# A two-helix minibinder against FlgB

The site on the flagellar basal body rod protein FlgB posed a problem of mixed chemistry. Along a long helical face, aliphatic and aromatic side chains alternated with amides and charged groups. A binder had to cover the greasy stretches without stranding the polar groups between them.

Target sequence: MFDSVTSLALESALDGLASRQRAIANNIANVNTPGYHARRVDFEAALTRSVANRDGKSAATTSTSLEPTRLDGSNVNLDTETLSNIDTVLRFQFATQAASGPFNSIRTALRSN

Starting binder sequence: MTKAEALRILRRIQRIVRANLDNMERKQRQIGGFSEGMRRLLAEQRRQFERKIRQAFRDVREA

The predicted pose of the binder on its target:
Amino acid sequence: MFDSVTSLALESALDGLASRQRAIANNIANVNTPGYHARRVDFEAALTRSVANRDGKSAATTSTSLEPTRLDGSNVNLDTETLSNIDTVLRFQFATQAASGPFNSIRTALRSN
Amino acid sequence: MTKAEALRILRRIQRIVRANLDNMERKQRQIGGFSEGMRRLLAEQRRQFERKIRQAFRDVREA
Repeated sequence: MFDSVTSLALESALDGLASRQRAIANNIANVNTPGYHARRVDFEAALTRSVANRDGKSAATTSTSLEPTRLDGSNVNLDTETLSNIDTVLRFQFATQAASGPFNSIRTALRSN
Repeated sequence: MTKAEALRILRRIQRIVRANLDNMERKQRQIGGFSEGMRRLLAEQRRQFERKIRQAFRDVREA
């Protein structure tokens, strides 16, 4: 069975970016929720290590933001979350645009079979 | 790699991208009415990916 490191890395990145976007959207929806702490999704370092080890699979991790809280106990910064949302959607676009690589690897593997 | 294996991988990637785009659109609508710029961006991402994946399927079926 052929599993390209490139194709698994693409899947991991897409899942990580979508998870990050969900967390950001939840943070924004709770910007005025007293006591709410923003969540952060990280995956790029783990994915980089996984690709370096010729694997490609990696899982994202979710953690709680350590930014200072406001008087209501929330630490959601709407400006930060809005910019992160745009960045995440654009990174998702770059990942889907890079799909040509995995598709070429599949074509090459067909010839090699 | 056989043709059947290649098609299974392409179907898996297609499912992942479609599901994630659908989720992103849903969440964007929840957080502020889904700006026209964001709507256009996500729609363009979907169009570009669907063109690429369709060509990939054709390439495999014809190989």

The structures and binding changes described here came from a computational model assessing predicted interfaces, and none was measured.

The starting minibinder folded back on itself as two helices. Its termini lay near the target's Phe103, Ile106 and Leu110, its middle crossed the target's Val89 and Phe92, and the end of helix 1 reached the target's Ala25 and Ile28. Each trial mutated the parent sequence, meaning the best design up to that point, and was compared with it.

## The middle and end of helix 1

Trial 1 made Ala19→Arg, and in this variant predicted recognition of the target was improved over the parent sequence. The alanine, midway along helix 1, had no steady contact with FlgB. Arginine formed salt bridges with the target's Glu11 and Asp15, and its long, positively charged side chain plausibly suited that acidic patch. Packing also shifted elsewhere, with binder Phe49 gaining target Thr96 and binder Leu41 losing target Val89 and Leu90. Arg19 was carried forward.

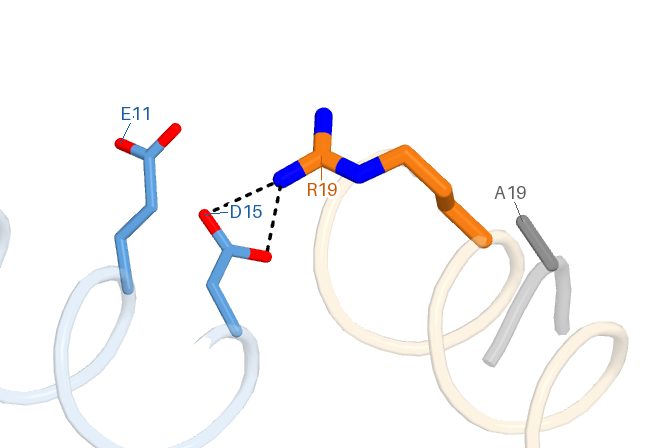
Ala19→Arg beside target Glu11 and Asp15, with the old side chain gray, the new one orange and the target's residues blue. Each close-up shows one of several predicted models, with close polar atoms joined by dashes; a bond that most other predictions lack is treated as absent in the text.

Trial 2 made Ile31→Glu, and the computed effect was strongly unfavorable for binding. Isoleucine at the end of helix 1 had rested against the target's Ala25 and Ile28. With glutamate there, the complex could not be modelled with confidence, so no new contacts could be read. A carboxylate is costly to strip of water, and those nonpolar neighbors would probably have offered nothing in return. Ile31 stayed.

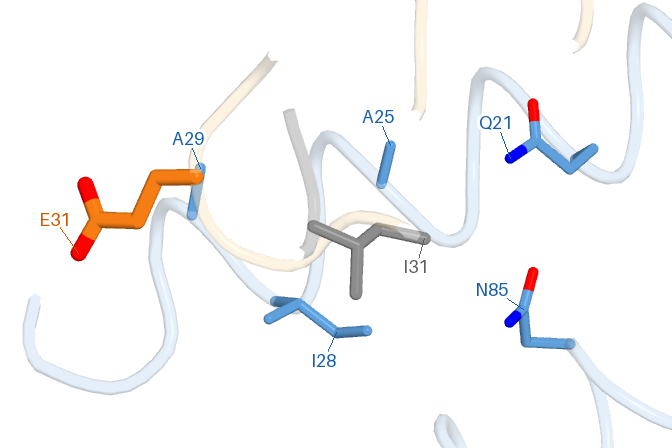
Ile31→Glu laid onto the parent's pose, near target Gln21, Ala25, Ile28, Ala29 and Asn85.

## Helix 2 and the turn leading into it

Trial 3 combined Lys52→Ile and Val60→Phe, and our model estimated that the pair diminished binding. These helix 2 positions had packed against the target's Phe103 and Leu110, respectively. In the variant the binder sat differently, with Ile52 on the target's Gln93 and Thr96 and Phe60 on its Ala99. Both new residues were hydrophobic, yet neither kept the old partner, which suggested that shape mattered as well as greasiness. Their separate roles were unresolved, and neither was kept.

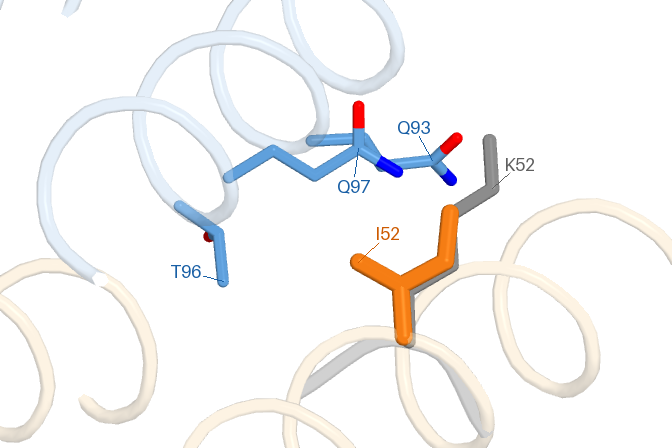
Lys52→Ile near target Gln93, Thr96 and Gln97, with the old binder laid onto the new pose.

Trial 4 paired Ile31→Val with Gln45→Leu, which greatly weakened predicted affinity for the target. Binder Ile31 had covered the target's Ala25 and Ile28, while Gln45 in helix 2 had lain against the target's Gln93. The variant yielded no reliable placement. Valine may have been too short for its patch, or leucine may have been a poor neighbor for a polar amide, but the trial could not distinguish these explanations. Both mutations were dropped.

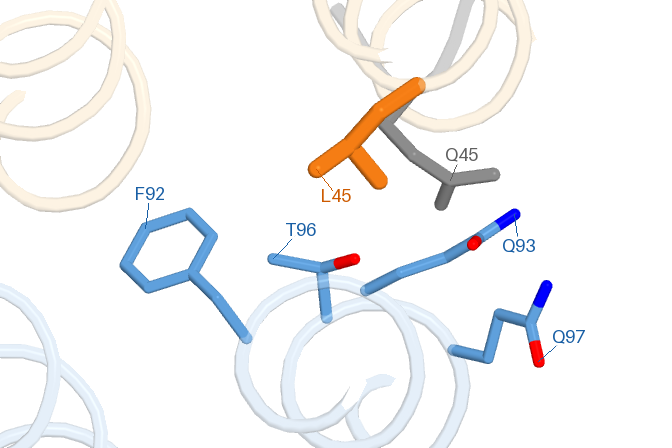
Gln45→Leu near target Phe92, Gln93, Thr96 and Gln97.

## Along helix 1

Trial 5, Lys3→Arg, amounted to a roughly neutral change in predicted binding. Near the start of helix 1, lysine had only grazed the target's Leu110, and arginine did the same. Binder Ile13 lost its contact with target Ala99, at no evident cost. Exchanging one long cation for another at the margin of the interface apparently altered little, and the parent sequence stood.

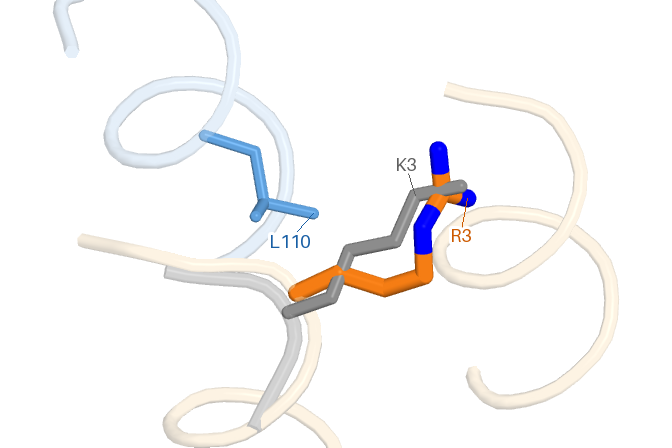
Lys3→Arg beside target Leu110.

Trial 6 introduced Arg19→Asp and Arg40→Glu, which were expected to leave the binder less able to bind the target. The salt bridges from binder Arg19 to target Glu11 and Asp15 disappeared, and aspartate found no steady partner. Position 40 in helix 2 had no steady contact as either residue. Together with trial 1, this pointed to the loss of a positive charge beside the acidic patch, although a contribution from position 40 could not be excluded. Both arginines were retained.

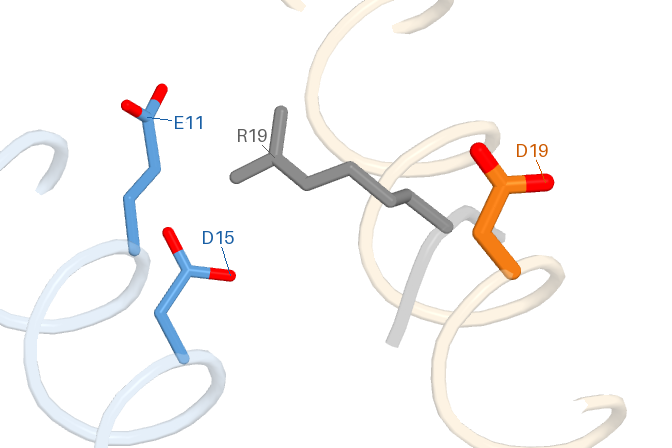
Arg19→Asp beside target Glu11 and Asp15.

Trial 7 combined Ile16→Leu and Lys27→Gly, and predicted recognition of the target was greatly improved over the parent sequence. Leucine packed against the target's Glu11 and Leu14, just as isoleucine had. Binder Lys27 had lain across the target's Gln21, Arg22 and Ala25, whereas glycine made a backbone hydrogen bond to Gln21. Nearby, binder Gln30 gained packing on target Ala25 and a hydrogen bond to target Asn26. At the far end, the binder's Met1 met the target's Met1.

Removing a long cation from beside the target's Arg22 may have let the helix settle more snugly, and leucine generally favors a helix more than isoleucine does. Neither mutation was tried alone, so the gain belonged to the pair. Leu16 and Gly27 joined Arg19 in the parent sequence.

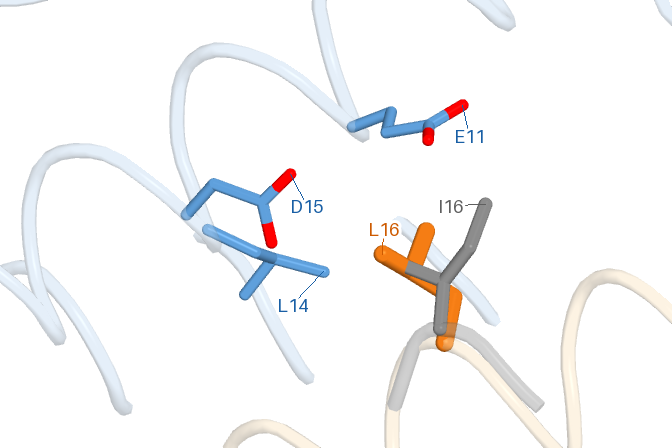
Ile16→Leu near target Glu11, Leu14 and Asp15.

## The binder's two ends

Trial 8 made Met1→Lys, with a modelled effect that was highly unfavorable for binding. The binder's first residue had packed against the target's Met1 and Ala109. Lysine lost both and merely brushed the target's Leu110, while binder Ile13 picked up target Phe2. The two side chains are similarly long and flexible, so the charged tip was the likely problem on this nonpolar surface. Methionine was kept.

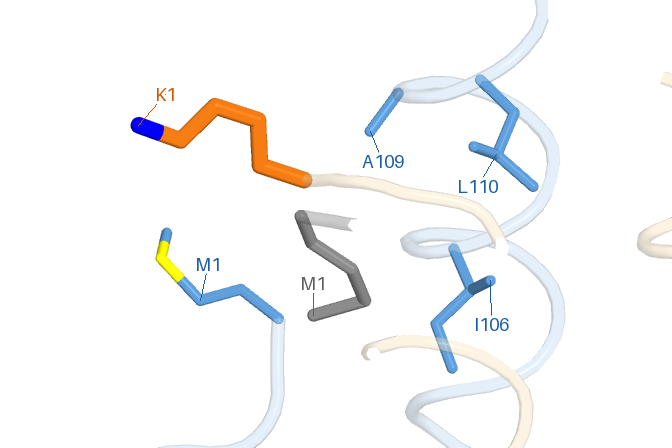
Binder Met1→Lys near target Met1, Ile106, Ala109 and Leu110.

Trial 9 made Val60→Glu and Ala63→Ser, and our model estimated that together they sharply diminished binding. Both original residues, at the binder's C-terminal end, had packed against the target's Leu110. Neither polar replacement held a steady contact, and binder Ala56 also came away from target Phe103. This end of helix 2 seemed to depend on a nonpolar face, though the loss could not be divided between the mutations. Both were discarded.

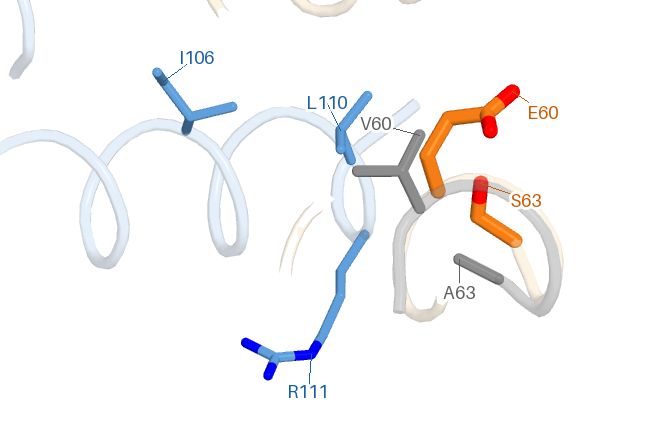
Val60→Glu and Ala63→Ser near target Ile106, Leu110 and Arg111.

Trial 10, Asp59→Leu, weakened predicted affinity for the target. Aspartate, late in helix 2, had both packed against the target's Arg107 and formed a salt bridge with it. Leucine preserved the packing but could not pair with the charge. Since only this residue changed, the lost salt bridge was the most direct explanation. Asp59 remained.

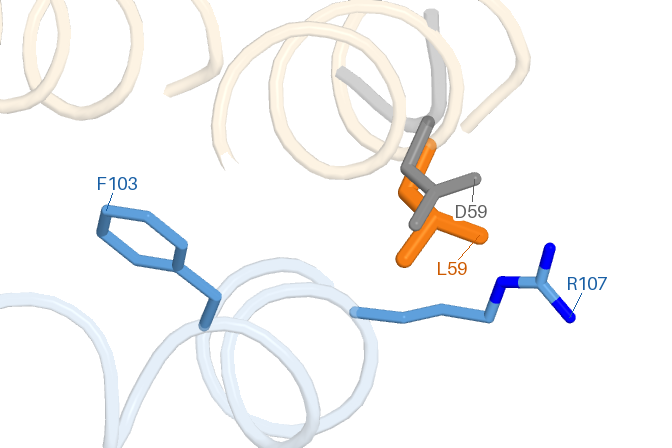
Asp59→Leu near target Phe103 and Arg107.

## The central face and its flanks

Trial 11, Gly27→Val, came out as an essentially neutral change in computed binding. The backbone hydrogen bond to target Gln21 gave way to valine packing on the target's Ile24, Ala25 and Asn85. Among other shifts, binder Asn20 lost its contacts with target Leu14 and Asp15. Gains and losses may have balanced, and glycine was evidently not the only workable residue here. The parent sequence kept Gly27.

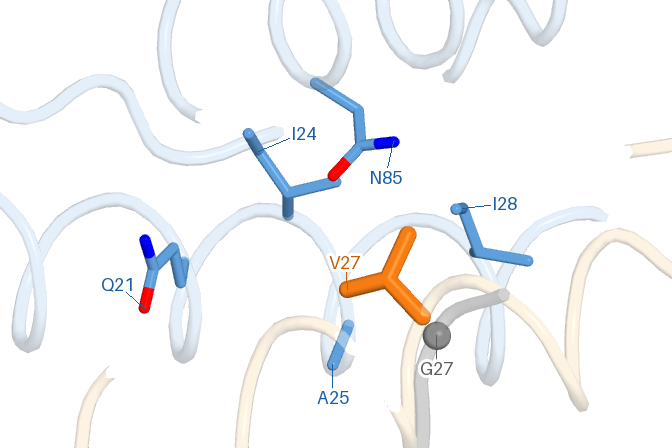
Gly27→Val near target Gln21, Ile24, Ala25, Ile28 and Asn85, with the old binder laid onto the new pose.

Trial 12 brought in Met24→Val and Gln30→Glu, which were predicted to leave the binder far less able to bind the target. Methionine in helix 1 had spanned the target's Ala18, Gln21, Val89 and Phe92, and the shorter valine no longer reached Val89. Binder Gln30 had packed on target Ala25 and hydrogen-bonded to target Asn26, whereas glutamate only skimmed target Arg22. Either the shortened hydrophobe or the loss of the neutral amide could have been responsible. Neither mutation was adopted.

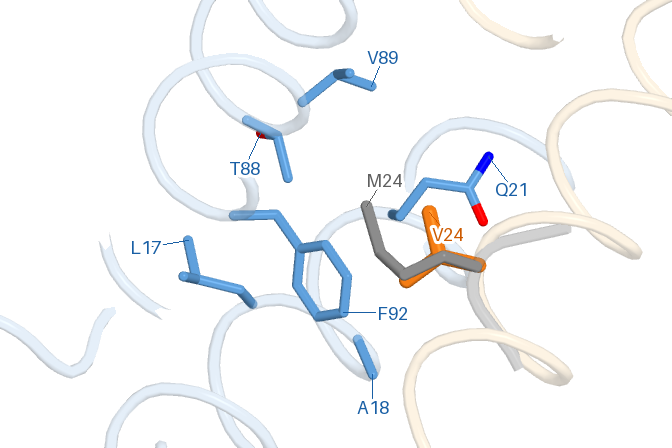
Met24→Val near target Leu17, Ala18, Gln21, Thr88, Val89 and Phe92.

Trial 13 made Asn20→Ser, and predicted recognition of the target was about equal to that of the parent sequence. Serine kept the packing against the target's Leu14 and Phe92 but gave up the contact with its Ala18 and the hydrogen bond to its Asp15. Elsewhere, binder Arg12 gained a hydrogen bond to target Ser7, among other new contacts that may have compensated. A smaller polar residue thus appeared tolerable, but Asn20 stayed.

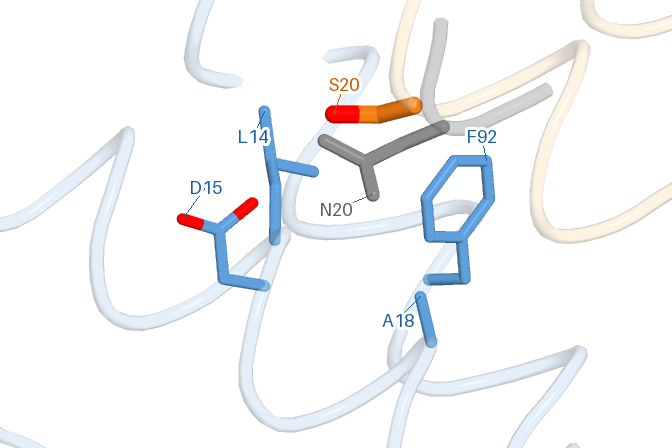
Asn20→Ser near target Leu14, Asp15, Ala18 and Phe92.

Trial 14 paired Met24→Trp with Gln45→Tyr, and the predicted effect was very unfavorable for binding. Binder Met24 had fitted among the target's Ala18, Gln21, Val89 and Phe92, and binder Gln45 had met the target's Gln93. With both aromatics in place, no trustworthy arrangement of the complex emerged. Rigid rings may have crowded spaces that flexible side chains could fill, though neither mutation could be singled out. The parent sequence was unchanged.

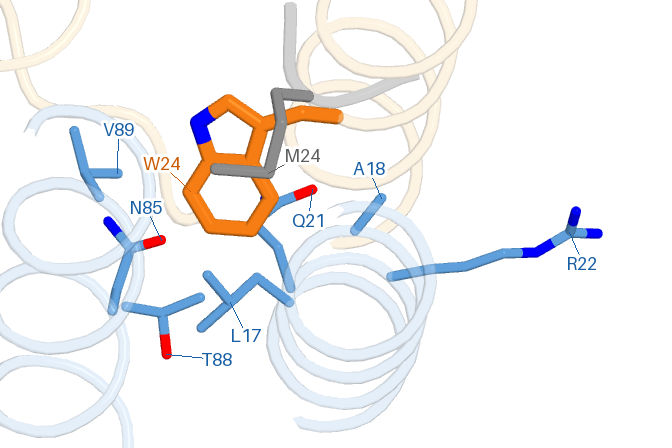
Met24→Trp laid onto the parent's pose, near target Leu17, Ala18, Gln21, Arg22, Asn85, Thr88 and Val89.

Trial 15 made Met38→Tyr, which our model estimated to diminish binding. Early in helix 2, methionine had packed against the target's Ile86 and Val89. Tyrosine retained only Ile86, and binder Leu42 also lost its hold on target Val89. The contact between the two chains' Met1 residues disappeared too. A flat ring probably followed this branched aliphatic surface less well than a flexible chain did. Met38 was retained.

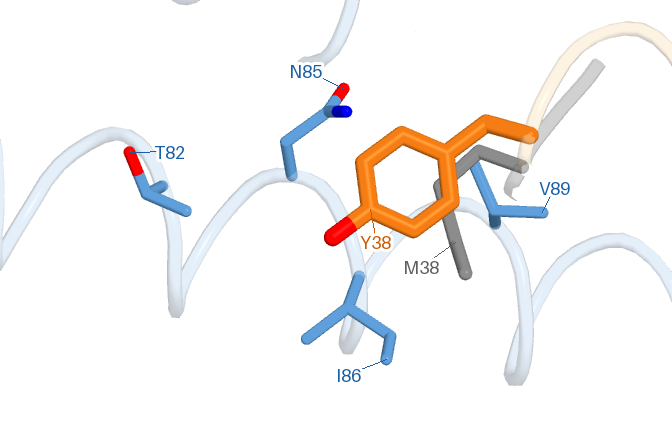
Met38→Tyr near target Thr82, Asn85, Ile86 and Val89.

Trial 16 combined Asn20→Phe and Ala56→Tyr, which severely weakened expected affinity for the target. Binder Asn20 had sat against the target's Leu14, Ala18 and Phe92 while hydrogen-bonding to its Asp15, and binder Ala56 had touched the target's Phe103. The variant could not be placed confidently. Serine had been tolerated at position 20, so added bulk at one or both positions seemed a likelier cause than the missing hydrogen bond alone. Neither mutation was carried forward.

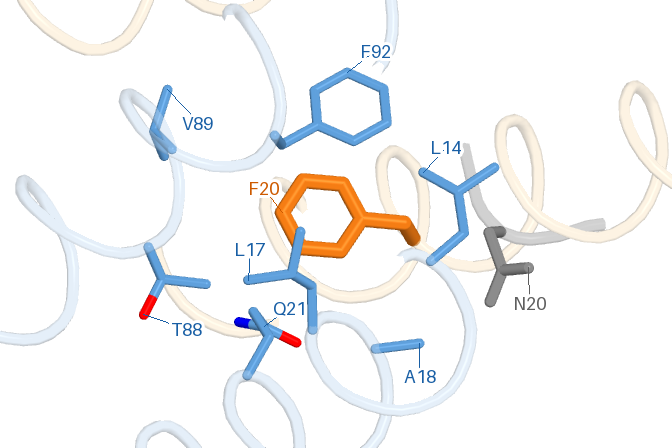
Asn20→Phe near target Leu14, Leu17, Ala18, Gln21, Thr88, Val89 and Phe92.

## The interface as a whole

The best design was the one from trial 7, carrying Ile16→Leu, Ala19→Arg and Lys27→Gly. Its predicted binding was far better than that of the starting design, and its interface was modelled with confidence.

Final binder sequence: MTKAEALRILRRIQRLVRRNLDNMERGQRQIGGFSEGMRRLLAEQRRQFERKIRQAFRDVREA

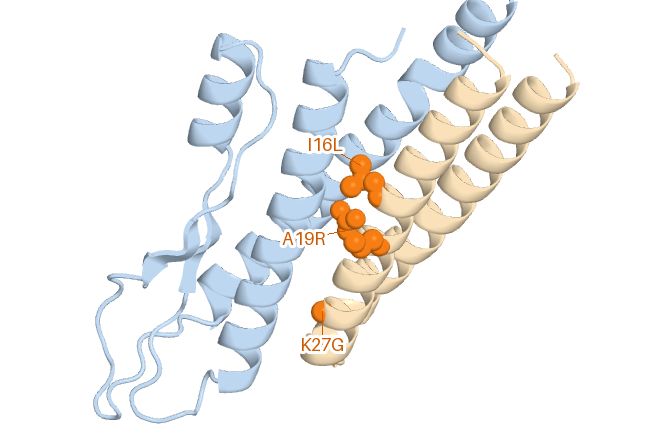
The final complex, with the target pale blue, the binder pale orange and the side chains that differ from the start shown as orange spheres.

The predictions favored nonpolar cover along the length of the FlgB site. At one end, binder Met1 met the target's Met1 and Ala109, binder Ile9, Leu10, Ile13, Ile53 and Ala56 gathered around its Ile106 and Phe103, and binder Val60 and Ala63 covered its Leu110. In the middle, flexible methionines at binder positions 24 and 38 fitted the surface around target Val89. At the other end, binder Ile31 covered target Ala25 and Ile28. Single mutations supported the choices at positions 1, 31 and 38, while the rest relied on paired mutations or modelled contacts alone.

They also favored complementary charges, with binder Arg19 facing target Asp15 and binder Asp59 facing target Arg107. The best design held neutral amides at binder positions 30 and 45, opposite target Asn26 and Gln93, and leucine at position 16 against target Leu14, though none was tested alone. Small residues suited binder position 20 (asparagine or serine) and position 27 (glycine or valine).

The changes to avoid, as far as the predictions went, were placing a charge against the nonpolar patches, removing either salt bridge, and putting large aromatics where small or flexible side chains already fitted.